Designing a minibinder against a Desulfobulbales glycoside hydrolase

The target is a glycoside hydrolase from Desulfobulbales, possibly a single domain of it.

Target sequence: MIRVLTLAMLVLAGGCGRQTVEPPTHLLSLGLSQSEVKTRLLSQYVTWQGVPYRNGGQGRRGLDCSAFVQLTYQQKFGLKLPRTTEQQANLGGLITNSGLRPGDLIFFKTGWNDRHIGIYLEKYRFIHVSTTVGVTISKMTDPYWYERYWQARRVFN

Starting binder: QEEEFSPEEIEILKEIMRKAREETGGSPENKEEFIEAVVAIIIKRFGGNGDDDDFFFRLLRLFRRLFRRNYDDDFFFDDQ

Backbone model:
Amino acid sequence: MIRVLTLAMLVLAGGCGRQTVEPPTHLLSLGLSQSEVKTRLLSQYVTWQGVPYRNGGQGRRGLDCSAFVQLTYQQKFGLKLPRTTEQQANLGGLITNSGLRPGDLIFFKTGWNDRHIGIYLEKYRFIHVSTTVGVTISKMTDPYWYERYWQARRVFN
Amino acid sequence: QEEEFSPEEIEILKEIMRKAREETGGSPENKEEFIEAVVAIIIKRFGGNGDDDDFFFRLLRLFRRLFRRNYDDDFFFDDQ
């Protein structure tokens, strides 16, 4: 008396059912053109340029890289970002180098446990807080930054 | 630090700043709007391609220099 013939072969889920990880498909839309985003970022640069790097700082007497990103996103785009570079590194969707556009968050590995962040402008330039010169625009193609590039993230369209 | 700007660059930027001041009403409360207007005009005239990248960024640097010297005096009343 064998029920082995029941052929319970109706459902196969094996490797053929492997699901791809769905990328984040929704990006917040602000209704801003890339030119408008660039204008707001460059306006921020004009007013904040040269403000020194200060670890844990959040104001005109000094601020760190993630504080500047948080401040800029709030002031220019009305978006509240988390405080730390680590938290910011998990926002939005991953962007390849060829798909970069104004406003994208650009991340670097600057030491063993050190991460750095800036905001992409255009032509591989980004605004950030340099530990040596303060708030400035730098080039991703500079050997120092090129060698330390980690990822880019897009928070809004 | 001792970047020199030609009289032509200075006159171009002065015209841009005058136009932006007209567009924003010239009020001290409109400082951010004025800055964005100046930047928008510079981008529109010089920032659409790679041909004039040097001139584009020179104008931004000149504007930053003049803003720190002149518009703090013109647009901010005092330090309190």

None of these binders has been made or tested, so every structure and outcome here is a prediction.

Round 1. What does F77E do in the binder's tail loop? Result: the modelled interface improves. F77 has no steady target contact, whereas E77 grazes target R60, and binder F75 now packs against target T47. An acid near an arginine may help, though so light a touch explains little. F77E enters the working design.

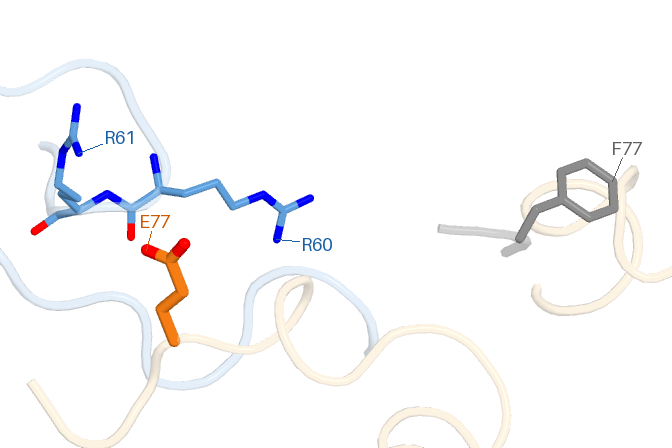
F77E near target R60 and R61, with the old binder overlaid on the new pose, the old side chain gray, the new one orange and target residues blue. Only one of the repeated predictions is pictured each time, with dashes for its possible hydrogen bonds; the discussion ignores those that don't recur across predictions.

Round 2. How do F56W and L60Y fare together in the binder's third helix? Result: predicted binding is far weaker. F56 rests on target L42, and L60 brushes target L42, Y45 and V46; with the larger rings, no reliable pose emerges. Crowding is plausible, but neither change can be blamed alone. Both are dropped.

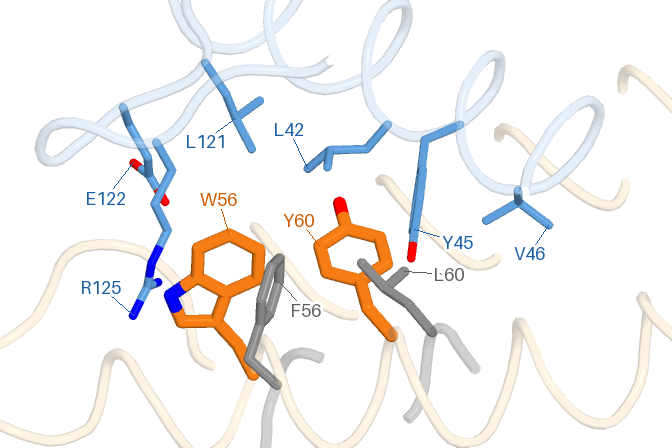
F56W and L60Y with target L42, Y45, V46, L121, E122 and R125.

Round 3. What follows from V39L, one extra carbon in the binder's second helix? Result: the modelled interface deteriorates sharply. V39 nestles against target T39, L42 and S43, but with leucine the binder cannot be placed confidently. The space probably suits only a compact side chain, and valine stays.

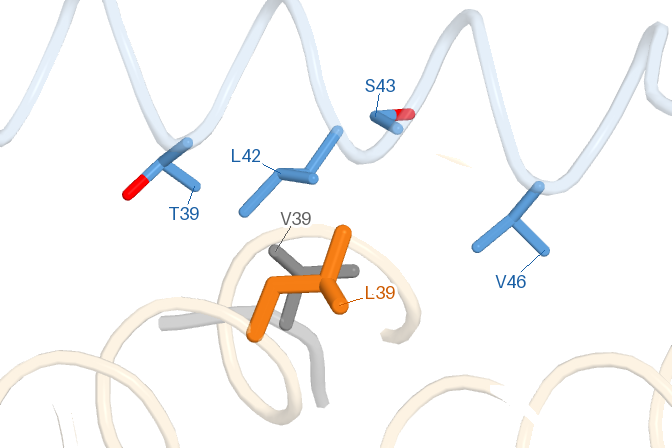
V39L with target T39, L42, S43 and V46.

Round 4. What about pairing I35N in the second helix with R64H in the third? Result: much weaker predicted binding, and both are discarded. Binder I35 packs on target S43, V46 and T47, while R64 lies against target V46 and Q49 and hydrogen-bonds to the Q49 backbone. The variant has no dependable pose. Either lost hydrophobic packing or lost reach could be responsible.

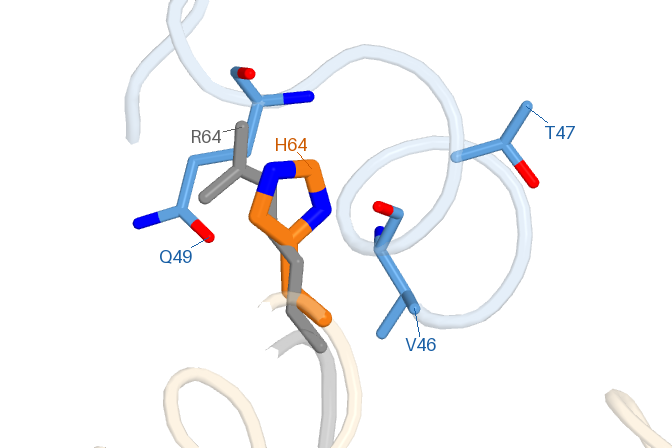
R64H with target V46, T47 and Q49.

Round 5. How does the binder's third helix take R61I? Result: the modelled interface deteriorates. Binder R61 only skims target Q49, yet isoleucine leaves the pose uncertain. That faint contact does not account for the loss, and arginine is retained.

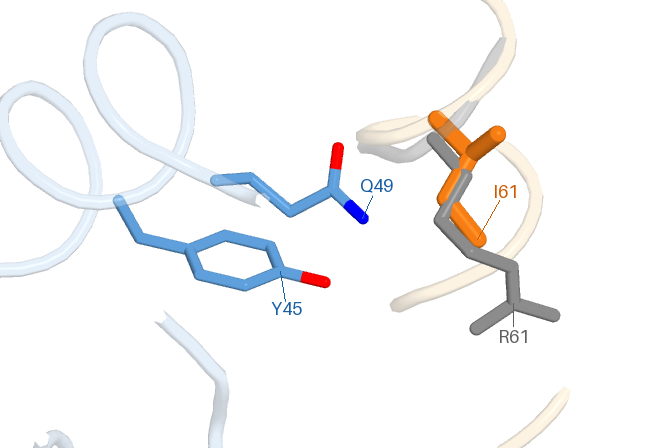
R61I with target Y45 and Q49.

Round 6. What happens with L60F in the third helix and F76Y in the tail? Result: predicted binding is about the same. Binder F60 packs on target L42, which leucine only brushed, while Y76 gives up phenylalanine's packing on target T47 and grazes target R60. Binder D53 also settles against target K123. Gains and losses may cancel, and neither change is kept. A ring at 60 can evidently be accommodated, so round 2 more likely reflects W56, the tyrosine hydroxyl or their combination.

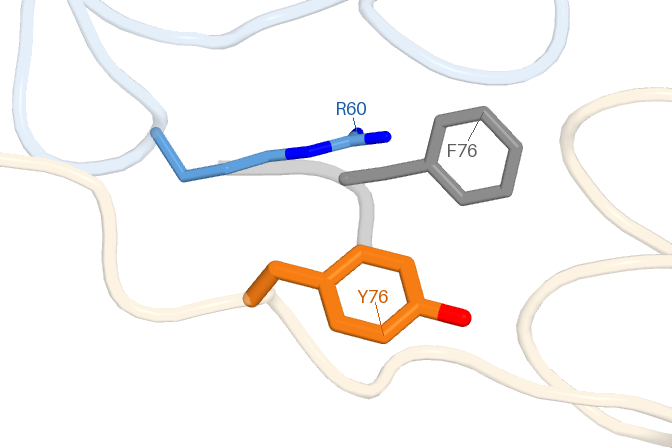
F76Y near target R60, with the old binder overlaid on the new pose.

Round 7. What comes of the loop changes G50Y and D78N? Result: the modelled interface holds roughly level. Binder G50 just reaches target K123, whereas Y50 packs on and hydrogen-bonds to target E122. N78 bonds to the backbone of target Q49, where D78 had no steady partner. However, binder D53 loses its salt bridge to K123, perhaps offsetting these additions. The working design stays as it is.

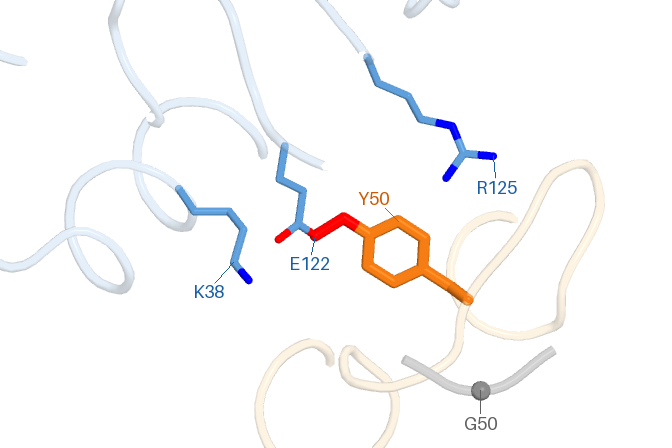
G50Y with target K38, E122 and R125, the old binder overlaid on the new pose.

Round 8. What is the effect of F57R in the third helix? Result: predicted binding becomes far weaker. Binder F57 lies on target R125 and I137, and arginine yields no trustworthy pose. A positive charge is probably unwelcome beside another arginine and a hydrophobic isoleucine. The change is set aside.

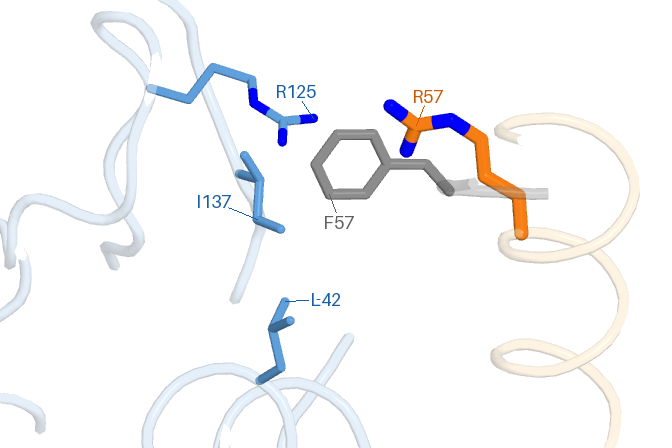
F57R with target L42, R125 and I137.

Round 9. And F57L, at the same position? Result: predicted binding is stronger. Leucine gives up the ring's packing on target R125 and only lightly touches target I137, but binder L60 now packs on target L42. A smaller side chain that remains hydrophobic may let the helix seat better. F57L is carried forward.

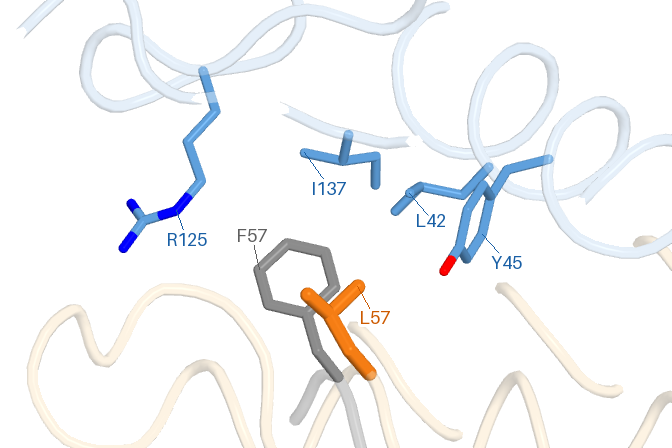
F57L with target L42, Y45, R125 and I137.

Round 10. Where do L60V and F76N lead? Result: little changes in the modelled interface. Binder position 60 switches from target L42 to Y45, and N76 lets go of target T47. Elsewhere, binder F56 meets target E122 and R68 hydrogen-bonds to the backbone of target Q49, while R64 loses its bond to the backbone of target V46. The contacts seem merely redistributed, and neither change is adopted.

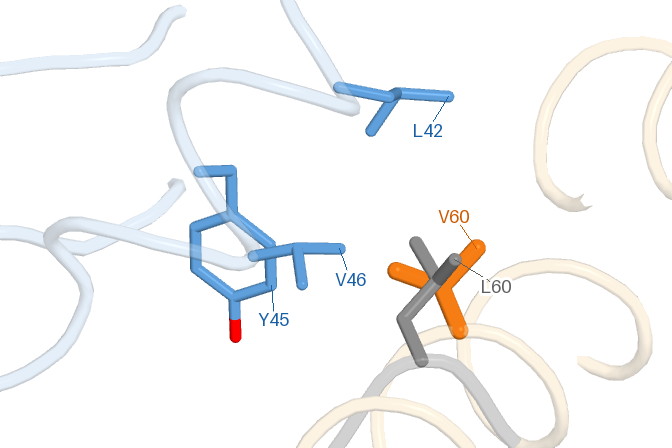
L60V with target L42, Y45 and V46.

Round 11. What does D78W do to the tail? Result: the modelled interface deteriorates. Binder D78 by now rests on target R60, but tryptophan finds no steady partner. Binder F75 and F76 both leave target T47, and the G48 backbone loses its hydrogen bond to target K123. Since asparagine was tolerated in round 7, bulk seems a likelier cause than lost charge. D78 remains.

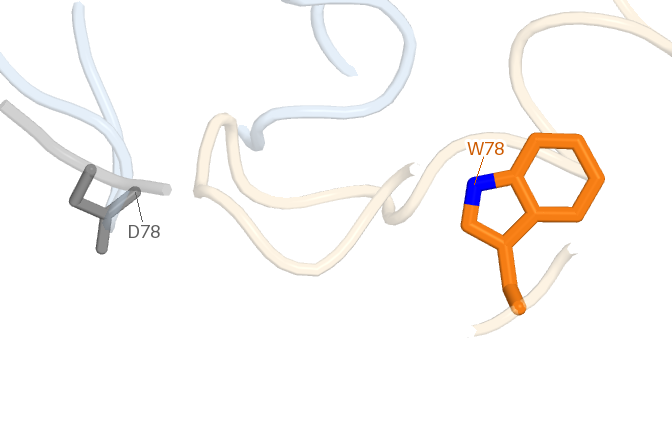
D78W, with the old binder overlaid on the new pose and no target residue near enough to draw.

Round 12. How does D53Y play out in the third helix? Result: stronger predicted binding. Binder D53 packs on target R125 and forms a salt bridge with it. Tyrosine instead spreads over target E122, K123 and R125 and hydrogen-bonds to E122, while binder F76 gains packing on target V46. A ring lying along these long side chains, with a hydroxyl for the acid, apparently outweighs the salt bridge. D53Y joins the working design.

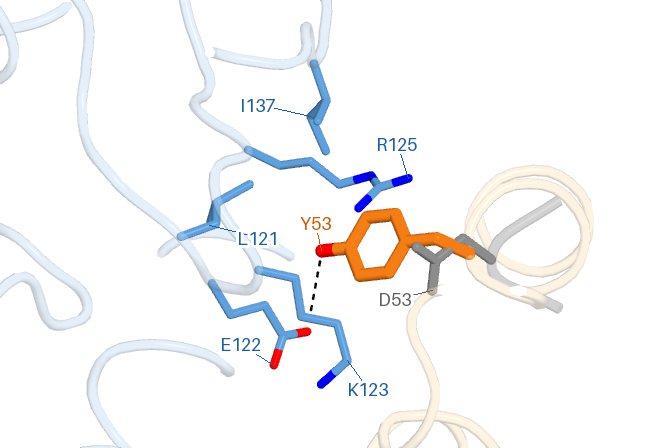
D53Y with target L121, E122, K123, R125 and I137.

Round 13. What of A40R in the second helix, together with D51S in a loop? Result: the modelled interface improves, and both are kept. Binder position 40 grazes target T39 before and after, and position 51 has no steady contact either way. The contacts do not explain the gain, nor can it be assigned to one change.

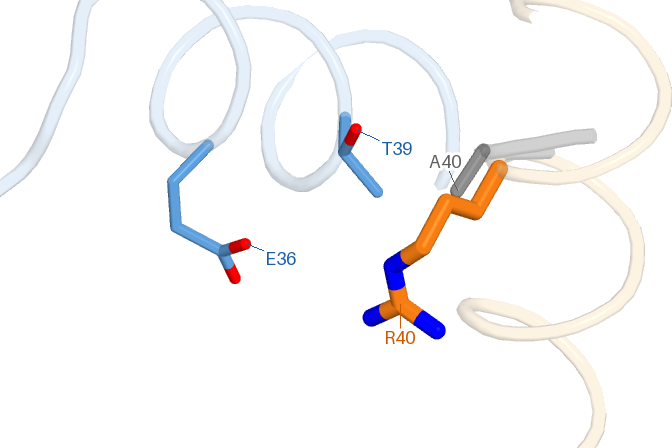
A40R with target E36 and T39.

Round 14. Does E23K, a charge reversal in the binder's first helix, matter? Result: predicted binding is essentially unchanged. Neither residue holds a target contact, which probably explains the indifference, although binder R40 now packs on target T39. The change is not kept.

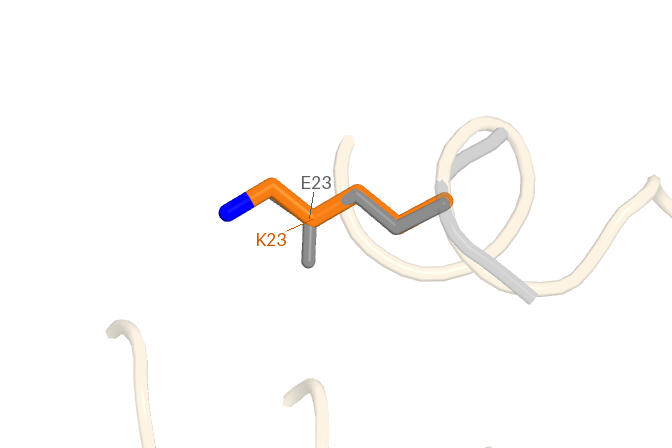
E23K, with no target residue near enough to draw.

Round 15. What do V38A, N49D, F67I and D72G do together? Result: predicted binding is stronger. Binder positions 38, in the second helix, and 72, in the tail, remain without steady contacts. Loop residue D49 skims target K123 as asparagine did, and I67 in the third helix newly grazes target V46. Binder D54 gains a salt bridge to target R125 and the F76 backbone bonds to target R60, while the G48 backbone loses its bond to K123. The benefit may be indirect, and no single change can claim it. All four go forward.

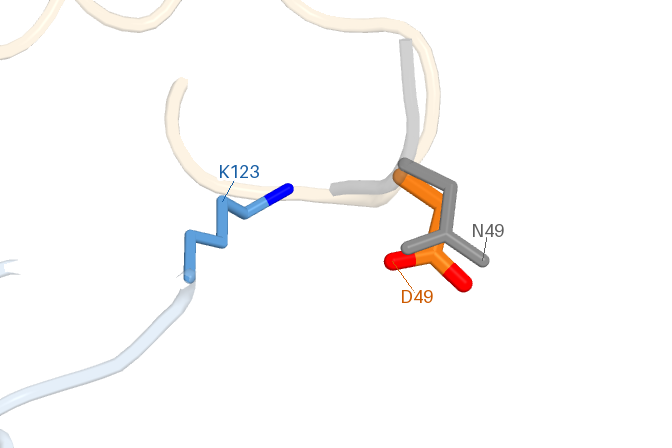
N49D beside target K123.

Round 16. What does F76L do by itself? Result: the modelled interface is much as before. Like phenylalanine, leucine packs on target T47 and keeps the backbone hydrogen bond to target R60, though binder I35 loses its packing on target V46. A ring seems unnecessary here, but the working design keeps F76.

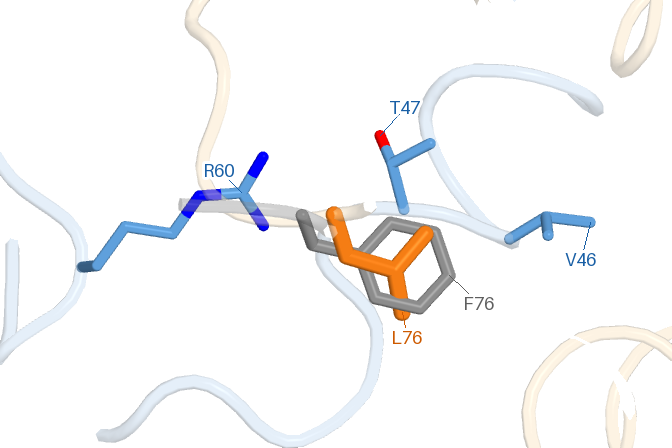
F76L with target V46, T47 and R60.

Round 17. How does the combination E36T, Y53W, L57A and F76L fare? Result: weaker predicted binding. In the binder's second helix, T36 forfeits the salt bridge to target K76 and only brushes target T39 and S43. W53 packs on target R125 and I137 but lacks tyrosine's hydrogen bond to E122, A57 no longer reaches I137, and L76 keeps target T47 without the backbone bond to target R60. Binder D54 and R61 also lose hold of target R125 and Y45, respectively. F76L alone was neutral, which points toward the others without singling one out. None is kept.

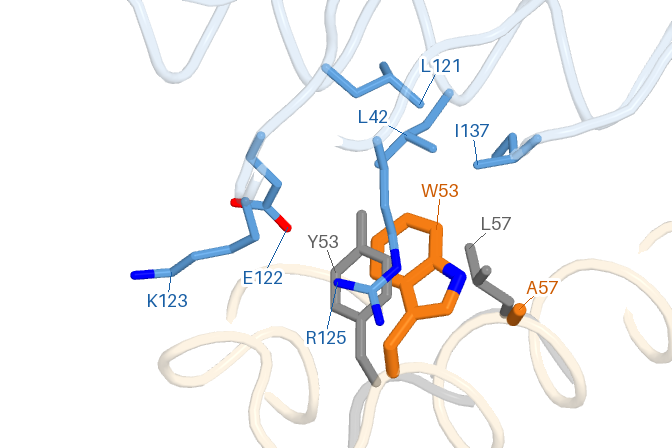
Y53W and L57A with target L42, L121, E122, K123, R125 and I137.

Round 18. What about R64N? Result: predicted binding stays about level. Binder R64 packs on target V46 and hydrogen-bonds to the backbones of V46 and T47, but sits near the like charge of target R60. Asparagine keeps the V46 bond, packs on and bonds to target Q49, and removes that charge. Arginine thus appears replaceable, which casts suspicion on I35N in round 4 without clearing histidine. R64 stays.

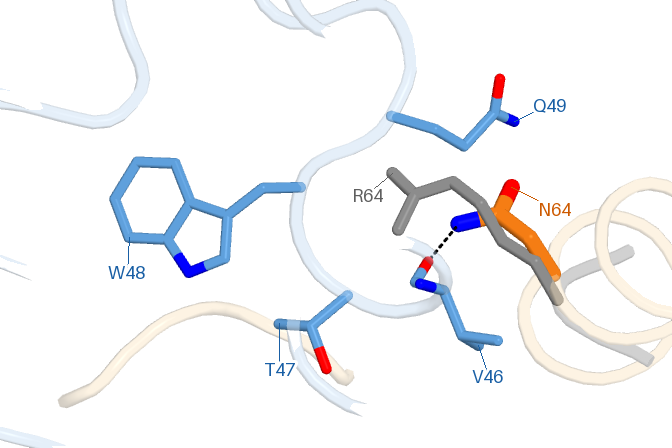
R64N with target V46, T47, W48 and Q49.

Round 19. What follows from N30Q in a loop and F34Y in the second helix? Result: no appreciable change in the modelled interface. Neither binder position has a steady target contact before or after, so these conservative swaps presumably have little to act on. Both are left out.

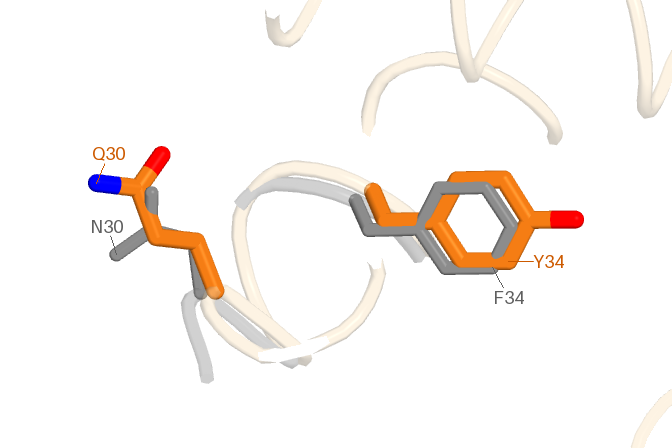
N30Q and F34Y, with no target residue near enough to draw.

The best design overall comes from round 15 and carries V38A, A40R, N49D, D51S, D53Y, F57L, F67I, D72G and F77E. Its predicted binding is far stronger than that of the start, and its interface is modelled with confidence.

Final binder: QEEEFSPEEIEILKEIMRKAREETGGSPENKEEFIEAAVRIIIKRFGGDGSDYDFFLRLLRLFRRLIRRNYGDDFFEDDQ

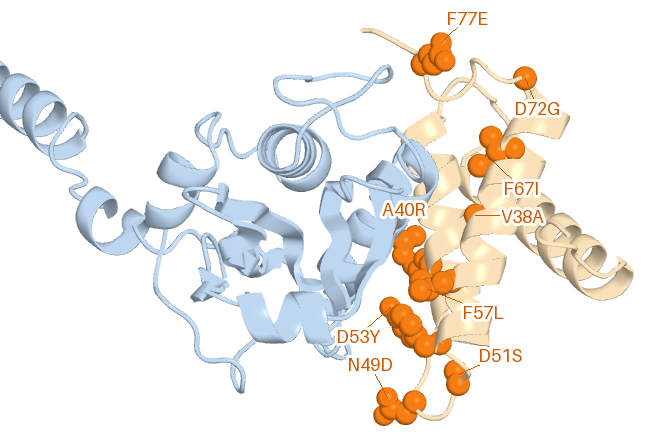
The final complex, with the target pale blue, the binder pale orange and side chains that differ from the start as orange spheres.

What, then, does this target want? The predictions favor hydrophobic cover for its helix around T39, L42, S43 and V46, supplied by binder I35, V39, I43, F56, L60 and F63. Position 39 does best with compact valine, while 60 appears more forgiving. Binder E32 and E36 provide salt bridges to target K76, though their value is never isolated.

On the neighboring strands and loop, the models favor tyrosine at binder 53 across target E122, K123 and R125, and a medium-sized hydrophobic residue at 57 against I137, with binder D54 pairing with R125. At the edge, binder R61 lies on target Y45 and Q49, position 64 takes arginine or asparagine to bond with the target backbone, and phenylalanine or leucine at 76 covers target T47.

The predictions argue against leucine at binder 39, arginine at 57, isoleucine at 61 and tryptophan at 78. The pairs F56W with L60Y and I35N with R64H, and the combination in round 17, are also best avoided, although their individual faults remain unresolved.